Target, a syntaxin N-terminal domain-containing protein from Perkinsus: MMNNDDDDIDGVRKMIDEAVMLTSSAQRDVTQFKEYVSNAPTPQDAMNRQQMLNKFTNNVSNVAKQLEDVIKRYANIKKNTTGKNDWIQYGKDEVIIIIIDIIS

Starting design, a 68-residue minibinder: MTKKELIRRAKRVLNLIKIAKAKIILYLAGGPDIPDEVRKENGNKSPDEIIEEYSEMYEEALKELKEE

Structure prediction before any mutation:
Amino acid sequence: MMNNDDDDIDGVRKMIDEAVMLTSSAQRDVTQFKEYVSNAPTPQDAMNRQQMLNKFTNNVSNVAKQLEDVIKRYANIKKNTTGKNDWIQYGKDEVIIIIIDIIS
Amino acid sequence: MTKKELIRRAKRVLNLIKIAKAKIILYLAGGPDIPDEVRKENGNKSPDEIIEEYSEMYEEALKELKEE
């Protein structure tokens, strides 16, 4: 019932958690798509599938970069209101690991 | 960045990953493995048409996000 910024910030944390889960799932889907490329019946199909894999890989990487920025900004806001170490927790570490793996 | 701007950006990132993931699932499934909700919304469209639409949505959403 109360309209306050703390509820809005809790909503951001929930959106971040969901986005992390979906980004991890998307990376697993990209990995599965590599099998789809490998199973292409012709060289032309392999080429077409590889082009799509490249697009999907880039899309997930770009989202991971944007998600990292959101997490950093969220952590800065939380630092100003709660504690200095909140944004370093395992949730952020997991996203960083995912981002590094995707970008590499 | 203000709290309201952070909320808006978080919503955009969440939408962006949903679009990206839907594109991959549609391409991989090609048919019966597509989530029922997505299949019903795209019933008569070919997989290529659906992917093109999601690709356009993704690029537009990404450009808007980067402008912020």

The site lay along the target's helices, and the binder covered it mainly with its first helix. Target Val12, Tyr74 and Ile77 lay at one end, near Asp5 and Arg73. Met15, Leu22, Val63 and Leu67 lined the middle, beside the acidic Glu18 and Asp29, and Phe33, Tyr36 and Phe56 formed an aromatic patch at the other end. All structures and changes in binding described here were computed, and none was checked by experiment.

## Round 1

The binder mutations Ala10→Lys, Ile17→Val and Tyr27→Lys were predicted to weaken binding greatly. No reliable complex emerged, so only the old contacts offered clues. Ala10 had rested on target Met15, Ile17 on target Ala19, Leu22, Thr23 and Val63, and Tyr27 on the aromatic patch. Adding charges and trimming a central side chain may both have been costly.

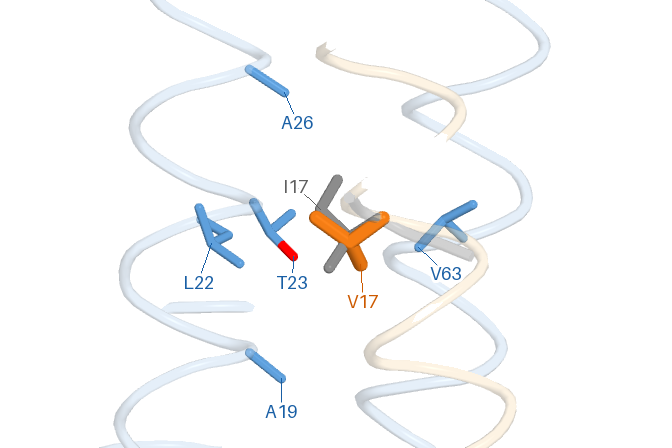
Ile17→Val near target Ala19, Leu22, Thr23 and Val63, with the old side chain gray, the new one orange and target residues blue. In every panel, a dashed line is a polar contact in that particular model; the discussion ignores those that don't recur across predictions.

## Round 2

Ala10→Leu, Ile24→Leu and Ile25→Val likely disfavored complex formation strongly, and the binder's placement became uncertain. Ile24 had lain against target Asp29 and Phe56, while Ile25 only grazed Asp29. A larger side chain at position 10 may have crowded target Met15, but its effect was not tested alone.

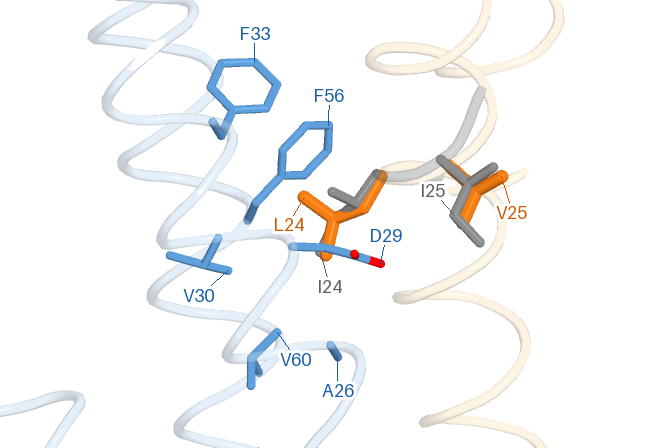
Ile24→Leu and Ile25→Val near target Asp29, Phe33 and Phe56.

## Round 3

Leu6→Ala and Ala10→Ser rendered the modelled binder much less sticky toward the target, with no dependable pose. Leu6 had reached target Val12, Arg73, Tyr74 and Ile77, a span too wide for alanine. Serine also brought a hydroxyl to the position facing nonpolar target Met15.

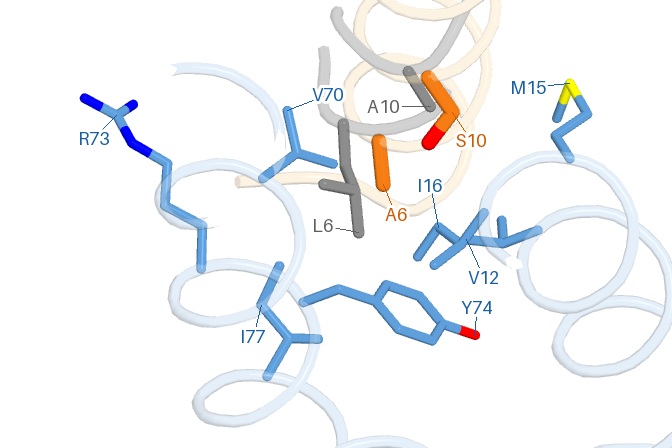
Leu6→Ala and Ala10→Ser near target Val12, Met15, Arg73, Tyr74 and Ile77.

## Round 4

The Lys3→Tyr, Leu14→Asp variant was built from the best design so far, still the starting design. It was predicted to be by far the weaker binder and found no convincing pose. Tyrosine could not keep the salt bridge from Lys3 to target Asp5. Aspartate placed a negative charge where Leu14 had touched target Met15, Glu18 and Ala19, so Glu18 may have repelled it.

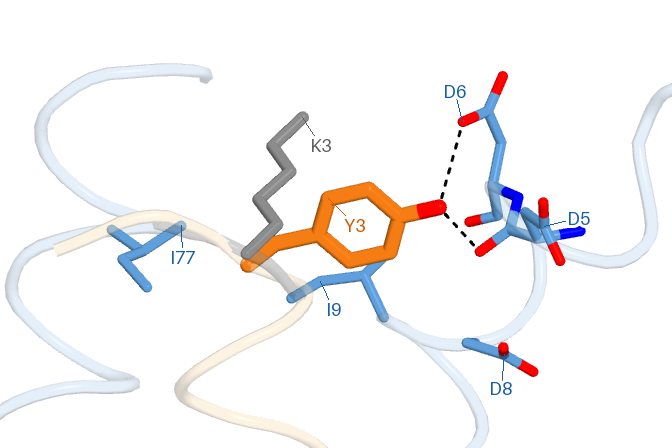
Lys3→Tyr near target Asp5, Asp8, Ile9 and Ile77.

## Round 5

Ile24→Glu, Leu28→Gly and Leu62→Ala were expected to weaken binding severely, and the complex could not be modelled with confidence. Glutamate at position 24 would face target Asp29, a like charge. Glycine removed the side chain that had covered target Phe33 and Tyr36, and it also tends to loosen helices. Alanine shortened the side chain that had met target Asn62.

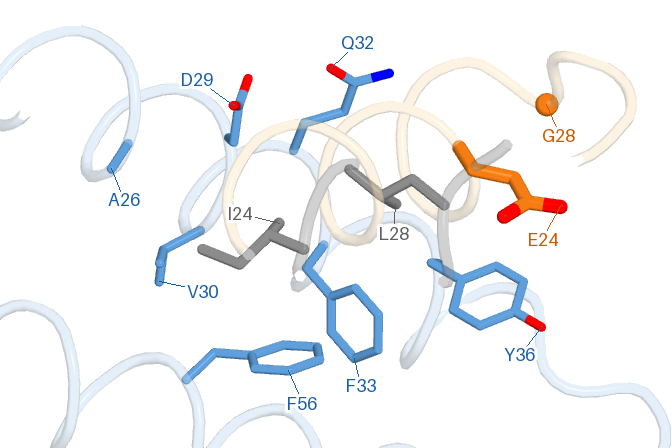
Ile24→Glu and Leu28→Gly, laid onto the earlier design's pose, near target Asp29, Phe33, Tyr36 and Phe56.

## Round 6

Ile17→Ala and Lys21→Val likely made complex formation much less favorable, leaving no trustworthy pose. Lys21 had formed a hydrogen bond with target Ser25 and a salt bridge with target Asp29, and valine can make neither. Alanine at position 17 may also have left a gap between target Leu22 and Val63.

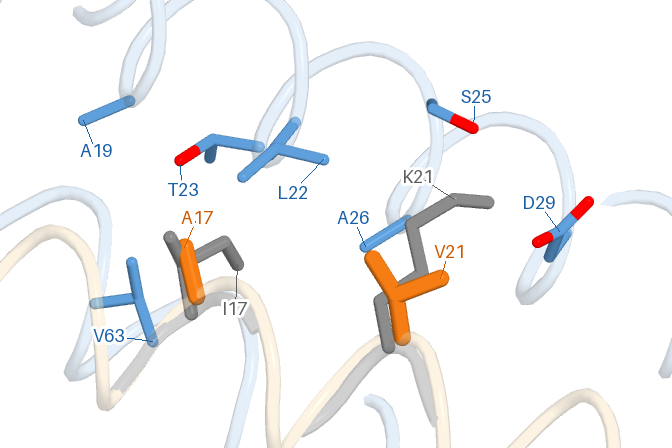
Ile17→Ala and Lys21→Val near target Leu22, Ser25, Asp29 and Val63.

## Round 7

Leu14→Ser and Ile25→Val made the binder less sticky in the prediction. Ser14 only brushed target Met15, Glu18 and Ala19, where leucine had sat firmly, while position 25 stayed marginal. Elsewhere, binder Lys23 left target Phe56, and binder Lys3 and Leu28 reached target Asp8 and Gln32, respectively. Thinner contact at position 14 was a plausible cause of the decline.

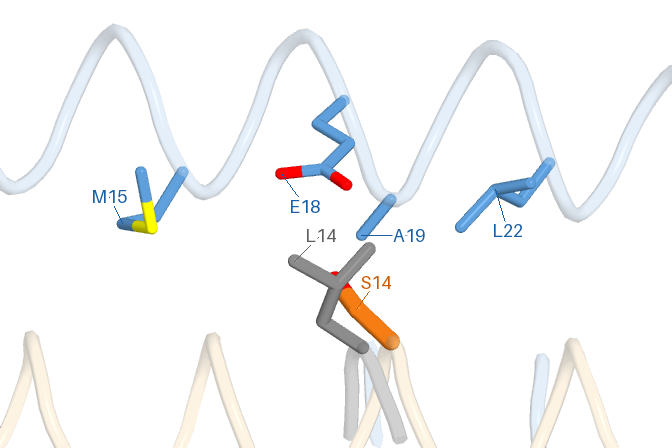
Leu14→Ser near target Met15, Glu18, Ala19 and Leu22.

## Round 8

The Lys11→Gln, Val13→Thr variant was computed to bind more weakly than the best design so far. Gln11 still touched target Met15, and Thr13 still met target Gln66 and Leu67, so the contacts did not explain the loss. A hydroxyl beside target Leu67, or less positive charge near the target's acidic residues, might have mattered.

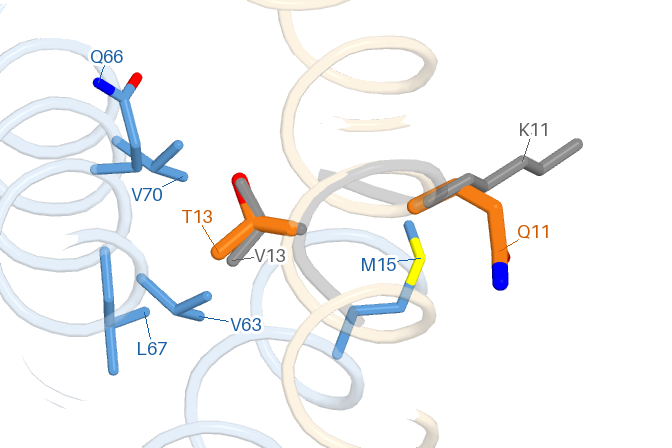
Val13→Thr and Lys11→Gln near target Met15, Gln66 and Leu67.

## Round 9

Met1→Gln, Leu16→Ile and Tyr58→Val were predicted to weaken binding sharply, and no reliable complex formed. Met1 had touched target Arg73, and Leu16 target Val63. Tyr58, on the binder's third helix, had also met Val63 and hydrogen-bonded to the backbone of target Asn59. Valine has neither the reach nor the hydroxyl for that role.

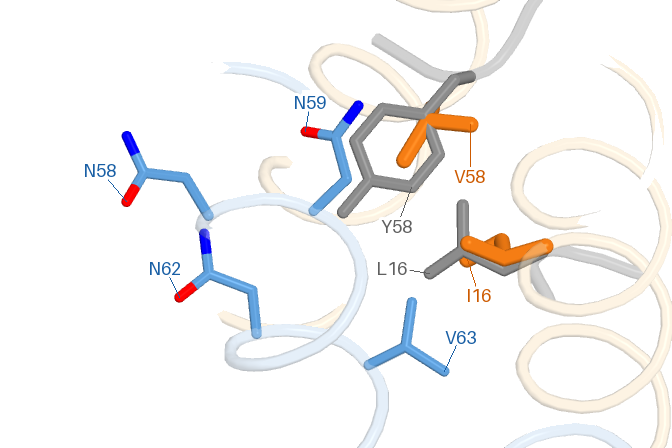
Tyr58→Val and Leu16→Ile near target Asn59, Asn62 and Val63.

## Round 10

Thr2→Ser and Leu14→Glu likely disfavored the complex heavily, and the pose was again uncertain. Thr2 had only skimmed target Ile77, which made position 14 the stronger suspect. As in round 4, an acidic side chain there would sit beside target Glu18.

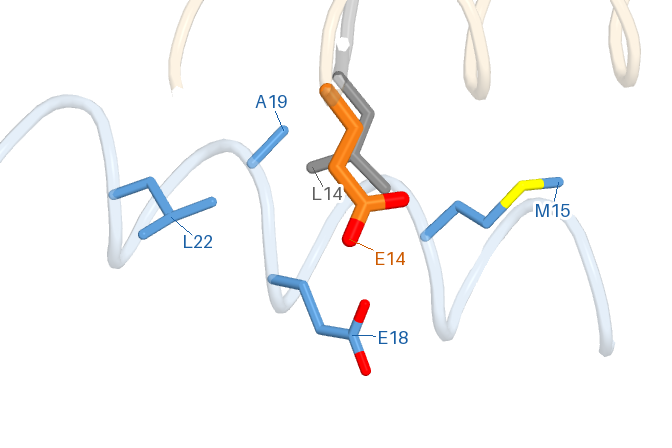
Leu14→Glu near target Met15, Glu18, Ala19 and Leu22.

## Round 11

Leu16→Ile, Lys18→Asn and Leu28→Ile left the modelled binder far less sticky, without a credible pose. Asparagine gave up the salt bridge from Lys18 to target Glu18. The isoleucines, which branch closer to the backbone than leucine, may have fitted poorly against target Val63 at position 16 and target Phe33 and Tyr36 at position 28.

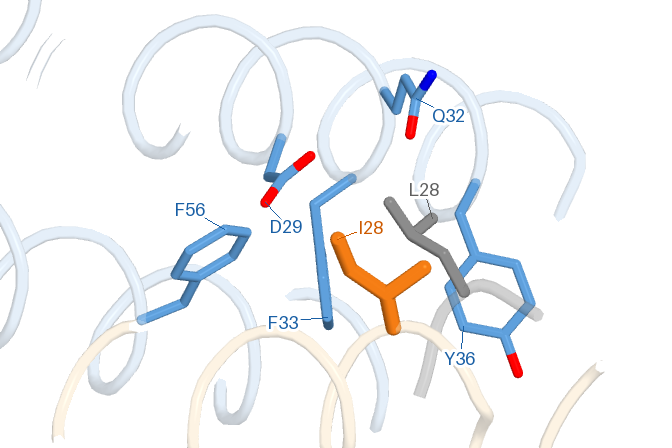
Leu28→Ile near target Phe33 and Tyr36.

## Round 12

The Ile17→Thr, Val38→Ile, Arg39→Lys variant was predicted to be the stronger binder, and it became the best design so far. Thr17 kept target Leu22, Thr23 and Val63 but lost Ala19. Positions 38 and 39, on the second helix, made no lasting contact with the target.

Elsewhere, binder Val13 gained target Val70 and binder Lys23 hydrogen-bonded to target Asn59, while binder Tyr58 left target Val63. The helix may have settled slightly differently, but no single mutation could be credited. All three were carried forward.

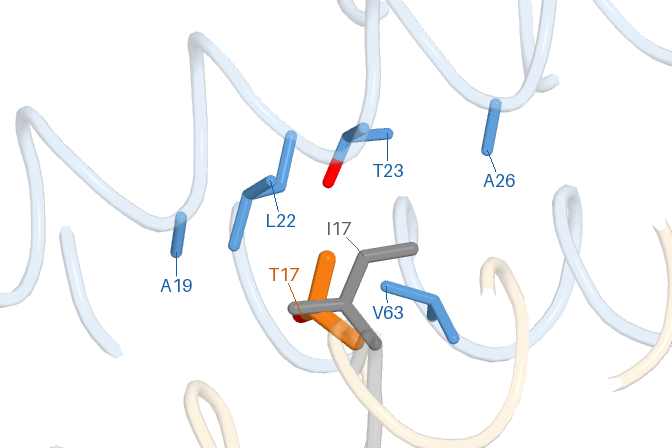
Ile17→Thr near target Ala19, Leu22, Thr23 and Val63.

## Round 13

Leu14→Asn, Leu16→Val and Ala20→Met were expected to leave binding about unchanged, and they were not kept. Asn14 hydrogen-bonded to target Glu18 and the backbone of target Met15, and Val16 stayed on target Val63. Met20 reached target Asn59, Val60 and Val63, whereas alanine had only grazed Val63. These gains may have been offset, since binder Ala10 left target Met15 and binder Lys18 left target Leu22.

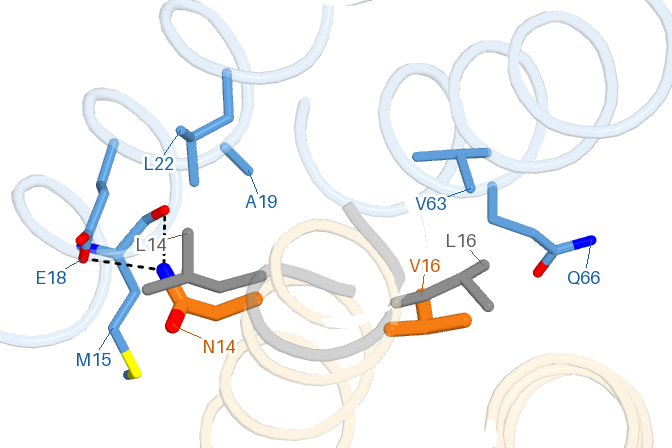
Leu14→Asn and Leu16→Val near target Met15, Glu18 and Val63.

## Round 14

Leu6→Gln and Thr17→Ile likely disfavored complex formation strongly. Gln6 kept target Ile77 but lost Val12, Arg73 and Tyr74. Ile17, the starting residue, touched the same partners as threonine had. Lost contact at position 6 probably mattered, although the reversion may also have undone part of the gain from round 12.

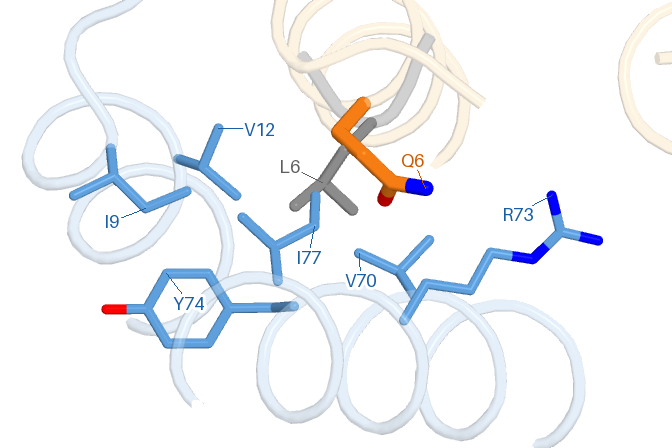
Leu6→Gln near target Val12, Arg73, Tyr74 and Ile77.

## Round 15

Leu6→Glu and Leu16→Met rendered the binder much stickier in the prediction, and both were carried into the new best design so far. Glu6 gave up target Val12 and Tyr74 but stayed against Arg73 and Ile77. Met16 touched target Gln66 in place of Val63. Binder Arg9 moved onto target Arg73, losing target Val70 and a salt bridge to target Asp69, while binder Lys21 and Glu37 gained target Ala26 and Gln32, respectively.

Unlike alanine or glutamine, glutamate could offset the positive charges of target Arg73 and binder Arg9. That remained an inference, since no salt bridge from Glu6 appeared and Met16 arrived with it.

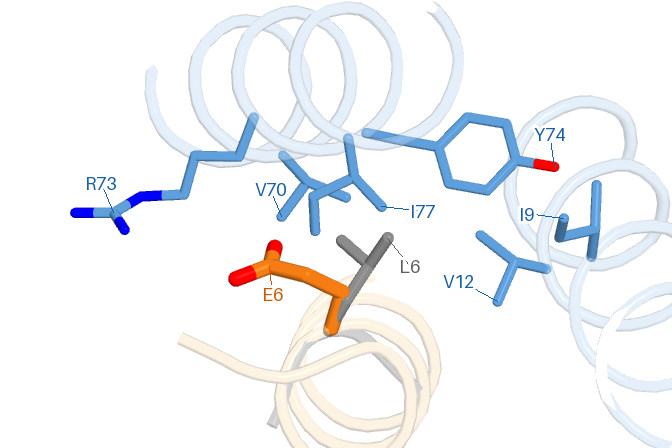
Leu6→Glu near target Val12, Arg73, Tyr74 and Ile77.

## Round 16

Built from that design, the Tyr27→Arg, Leu28→Phe, Ile34→Ala variant was predicted to be the weaker binder. Arg27 kept target Met52 and Phe56 but lost Phe33, while Phe28 retained target Phe33 and Tyr36. Position 34, in a binder loop, had no steady target contact before or after. Binder Ile38 also left target Gln32.

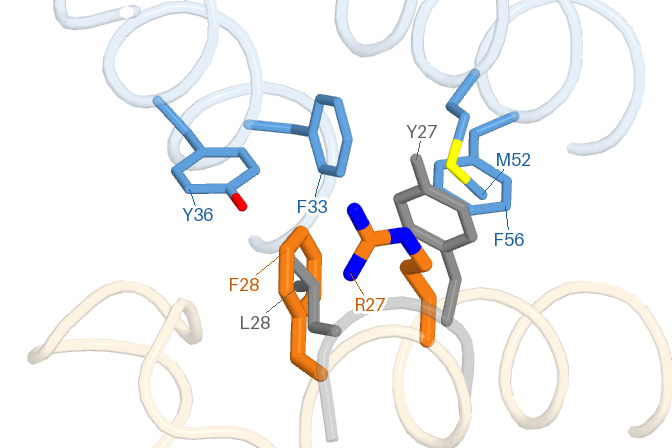
Tyr27→Arg and Leu28→Phe near target Phe33, Tyr36, Met52 and Phe56.

## Round 17

Tyr27→Arg and Leu28→Phe, this time with Ile34 intact, were predicted to leave binding much the same and were not kept. Arg27 preserved tyrosine's contacts with target Phe33, Met52 and Phe56 and hydrogen-bonded to target Tyr36, but it approached the like charge of target Arg49. Phe28 added target Gln32. The comparison pointed to Ile34→Ala as the liability in round 16, perhaps because isoleucine supported the binder's loop.

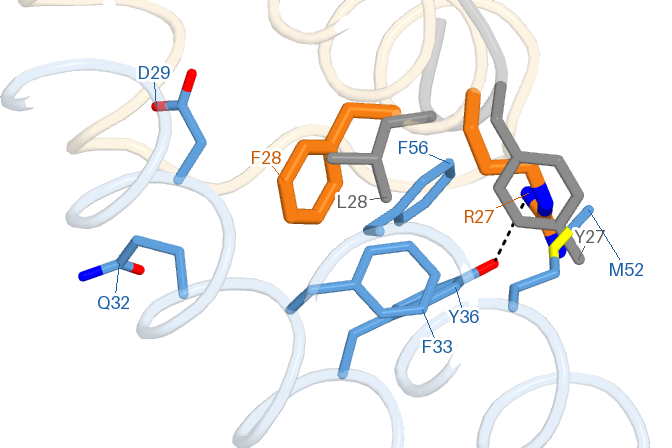
Tyr27→Arg and Leu28→Phe near target Gln32, Phe33, Tyr36 and Phe56.

## Round 18

Met1→Arg, Ala20→Phe and Ile25→Phe likely hindered complex formation greatly, and no dependable pose remained. The original residues had only grazed target Arg73, Val63 and Asp29, respectively. Arginine may have been repelled by Arg73, and the rigid rings may have lacked room, even though flexible methionine had fitted at position 20.

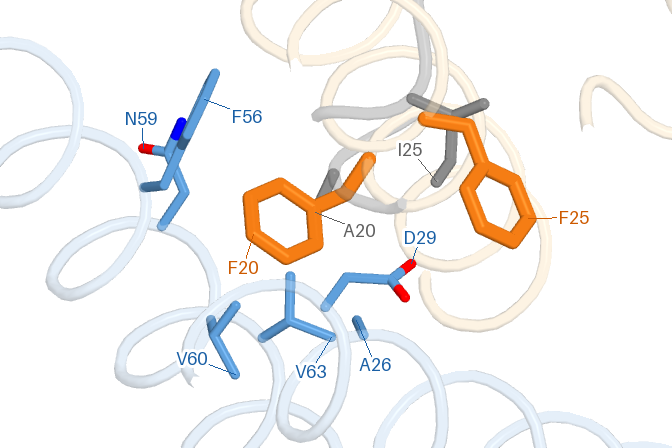
Ala20→Phe and Ile25→Phe near target Asp29, Phe56, Val60 and Val63.

## Round 19

Tyr27→Arg and Gly31→Gln left the modelled binder about as sticky as before and were not kept. Arg27 again met target Phe33, Met52 and Phe56. Gln31 reached from the loop to hydrogen-bond with target Tyr36, where glycine had made no steady contact. Losses at target Met15, Leu22 and Gln32, by binder Ala10, Lys18 and Ile38, may have cancelled that gain.

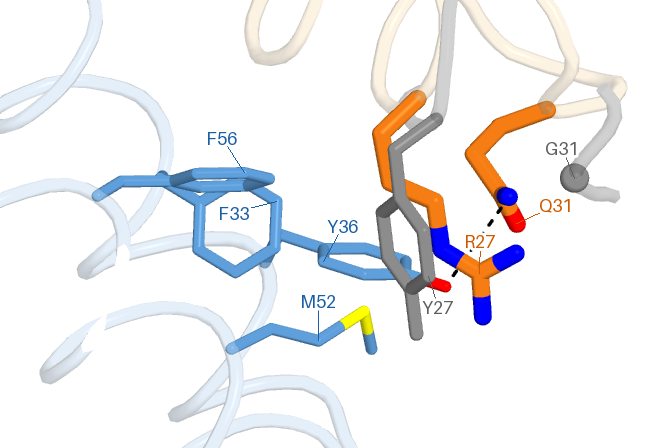
Tyr27→Arg and Gly31→Gln near target Phe33, Tyr36, Met52 and Phe56.

## The final design

The best design overall came from round 15: MTKKEEIRRAKRVLNMTKIAKAKIILYLAGGPDIPDEIKKENGNKSPDEIIEEYSEMYEEALKELKEE

It carried Leu6→Glu, Leu16→Met, Ile17→Thr, Val38→Ile and Arg39→Lys. Its interface was modelled with confidence, and it was predicted to bind far better than the starting design.

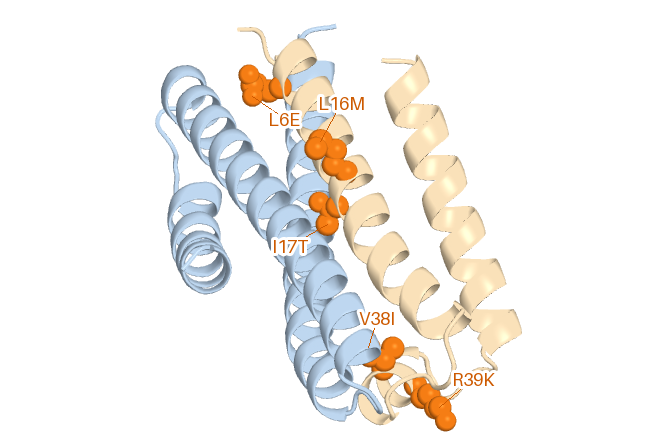
The final complex, with the target pale blue, the binder pale orange and the side chains that differ from the start as orange spheres.

## What this target wants

The predictions favored a first helix with a compact, largely nonpolar center: binder Ala10 and Leu14 against target Met15, Val13 against target Leu67 and Val70, and Thr17 against target Leu22 and Val63. At the aromatic patch, they favored Ile24 and large side chains at binder positions 27 and 28, where arginine and phenylalanine could stand in for tyrosine and leucine. Complementary charges flanked these contacts, with binder Lys3 at target Asp5, binder Lys21 at target Asp29, and binder Glu6, introduced together with Met16, beside target Arg73.

The predictions disfavored variants with acids at binder positions 14 or 24, which face acidic target residues, or with replacements for Ala10 or Lys21. The same held for aromatic bulk at positions 20 and 25 and for trimming Ile34. Because the mutations came in groups, most of these preferences described combinations and remained tentative for any single residue.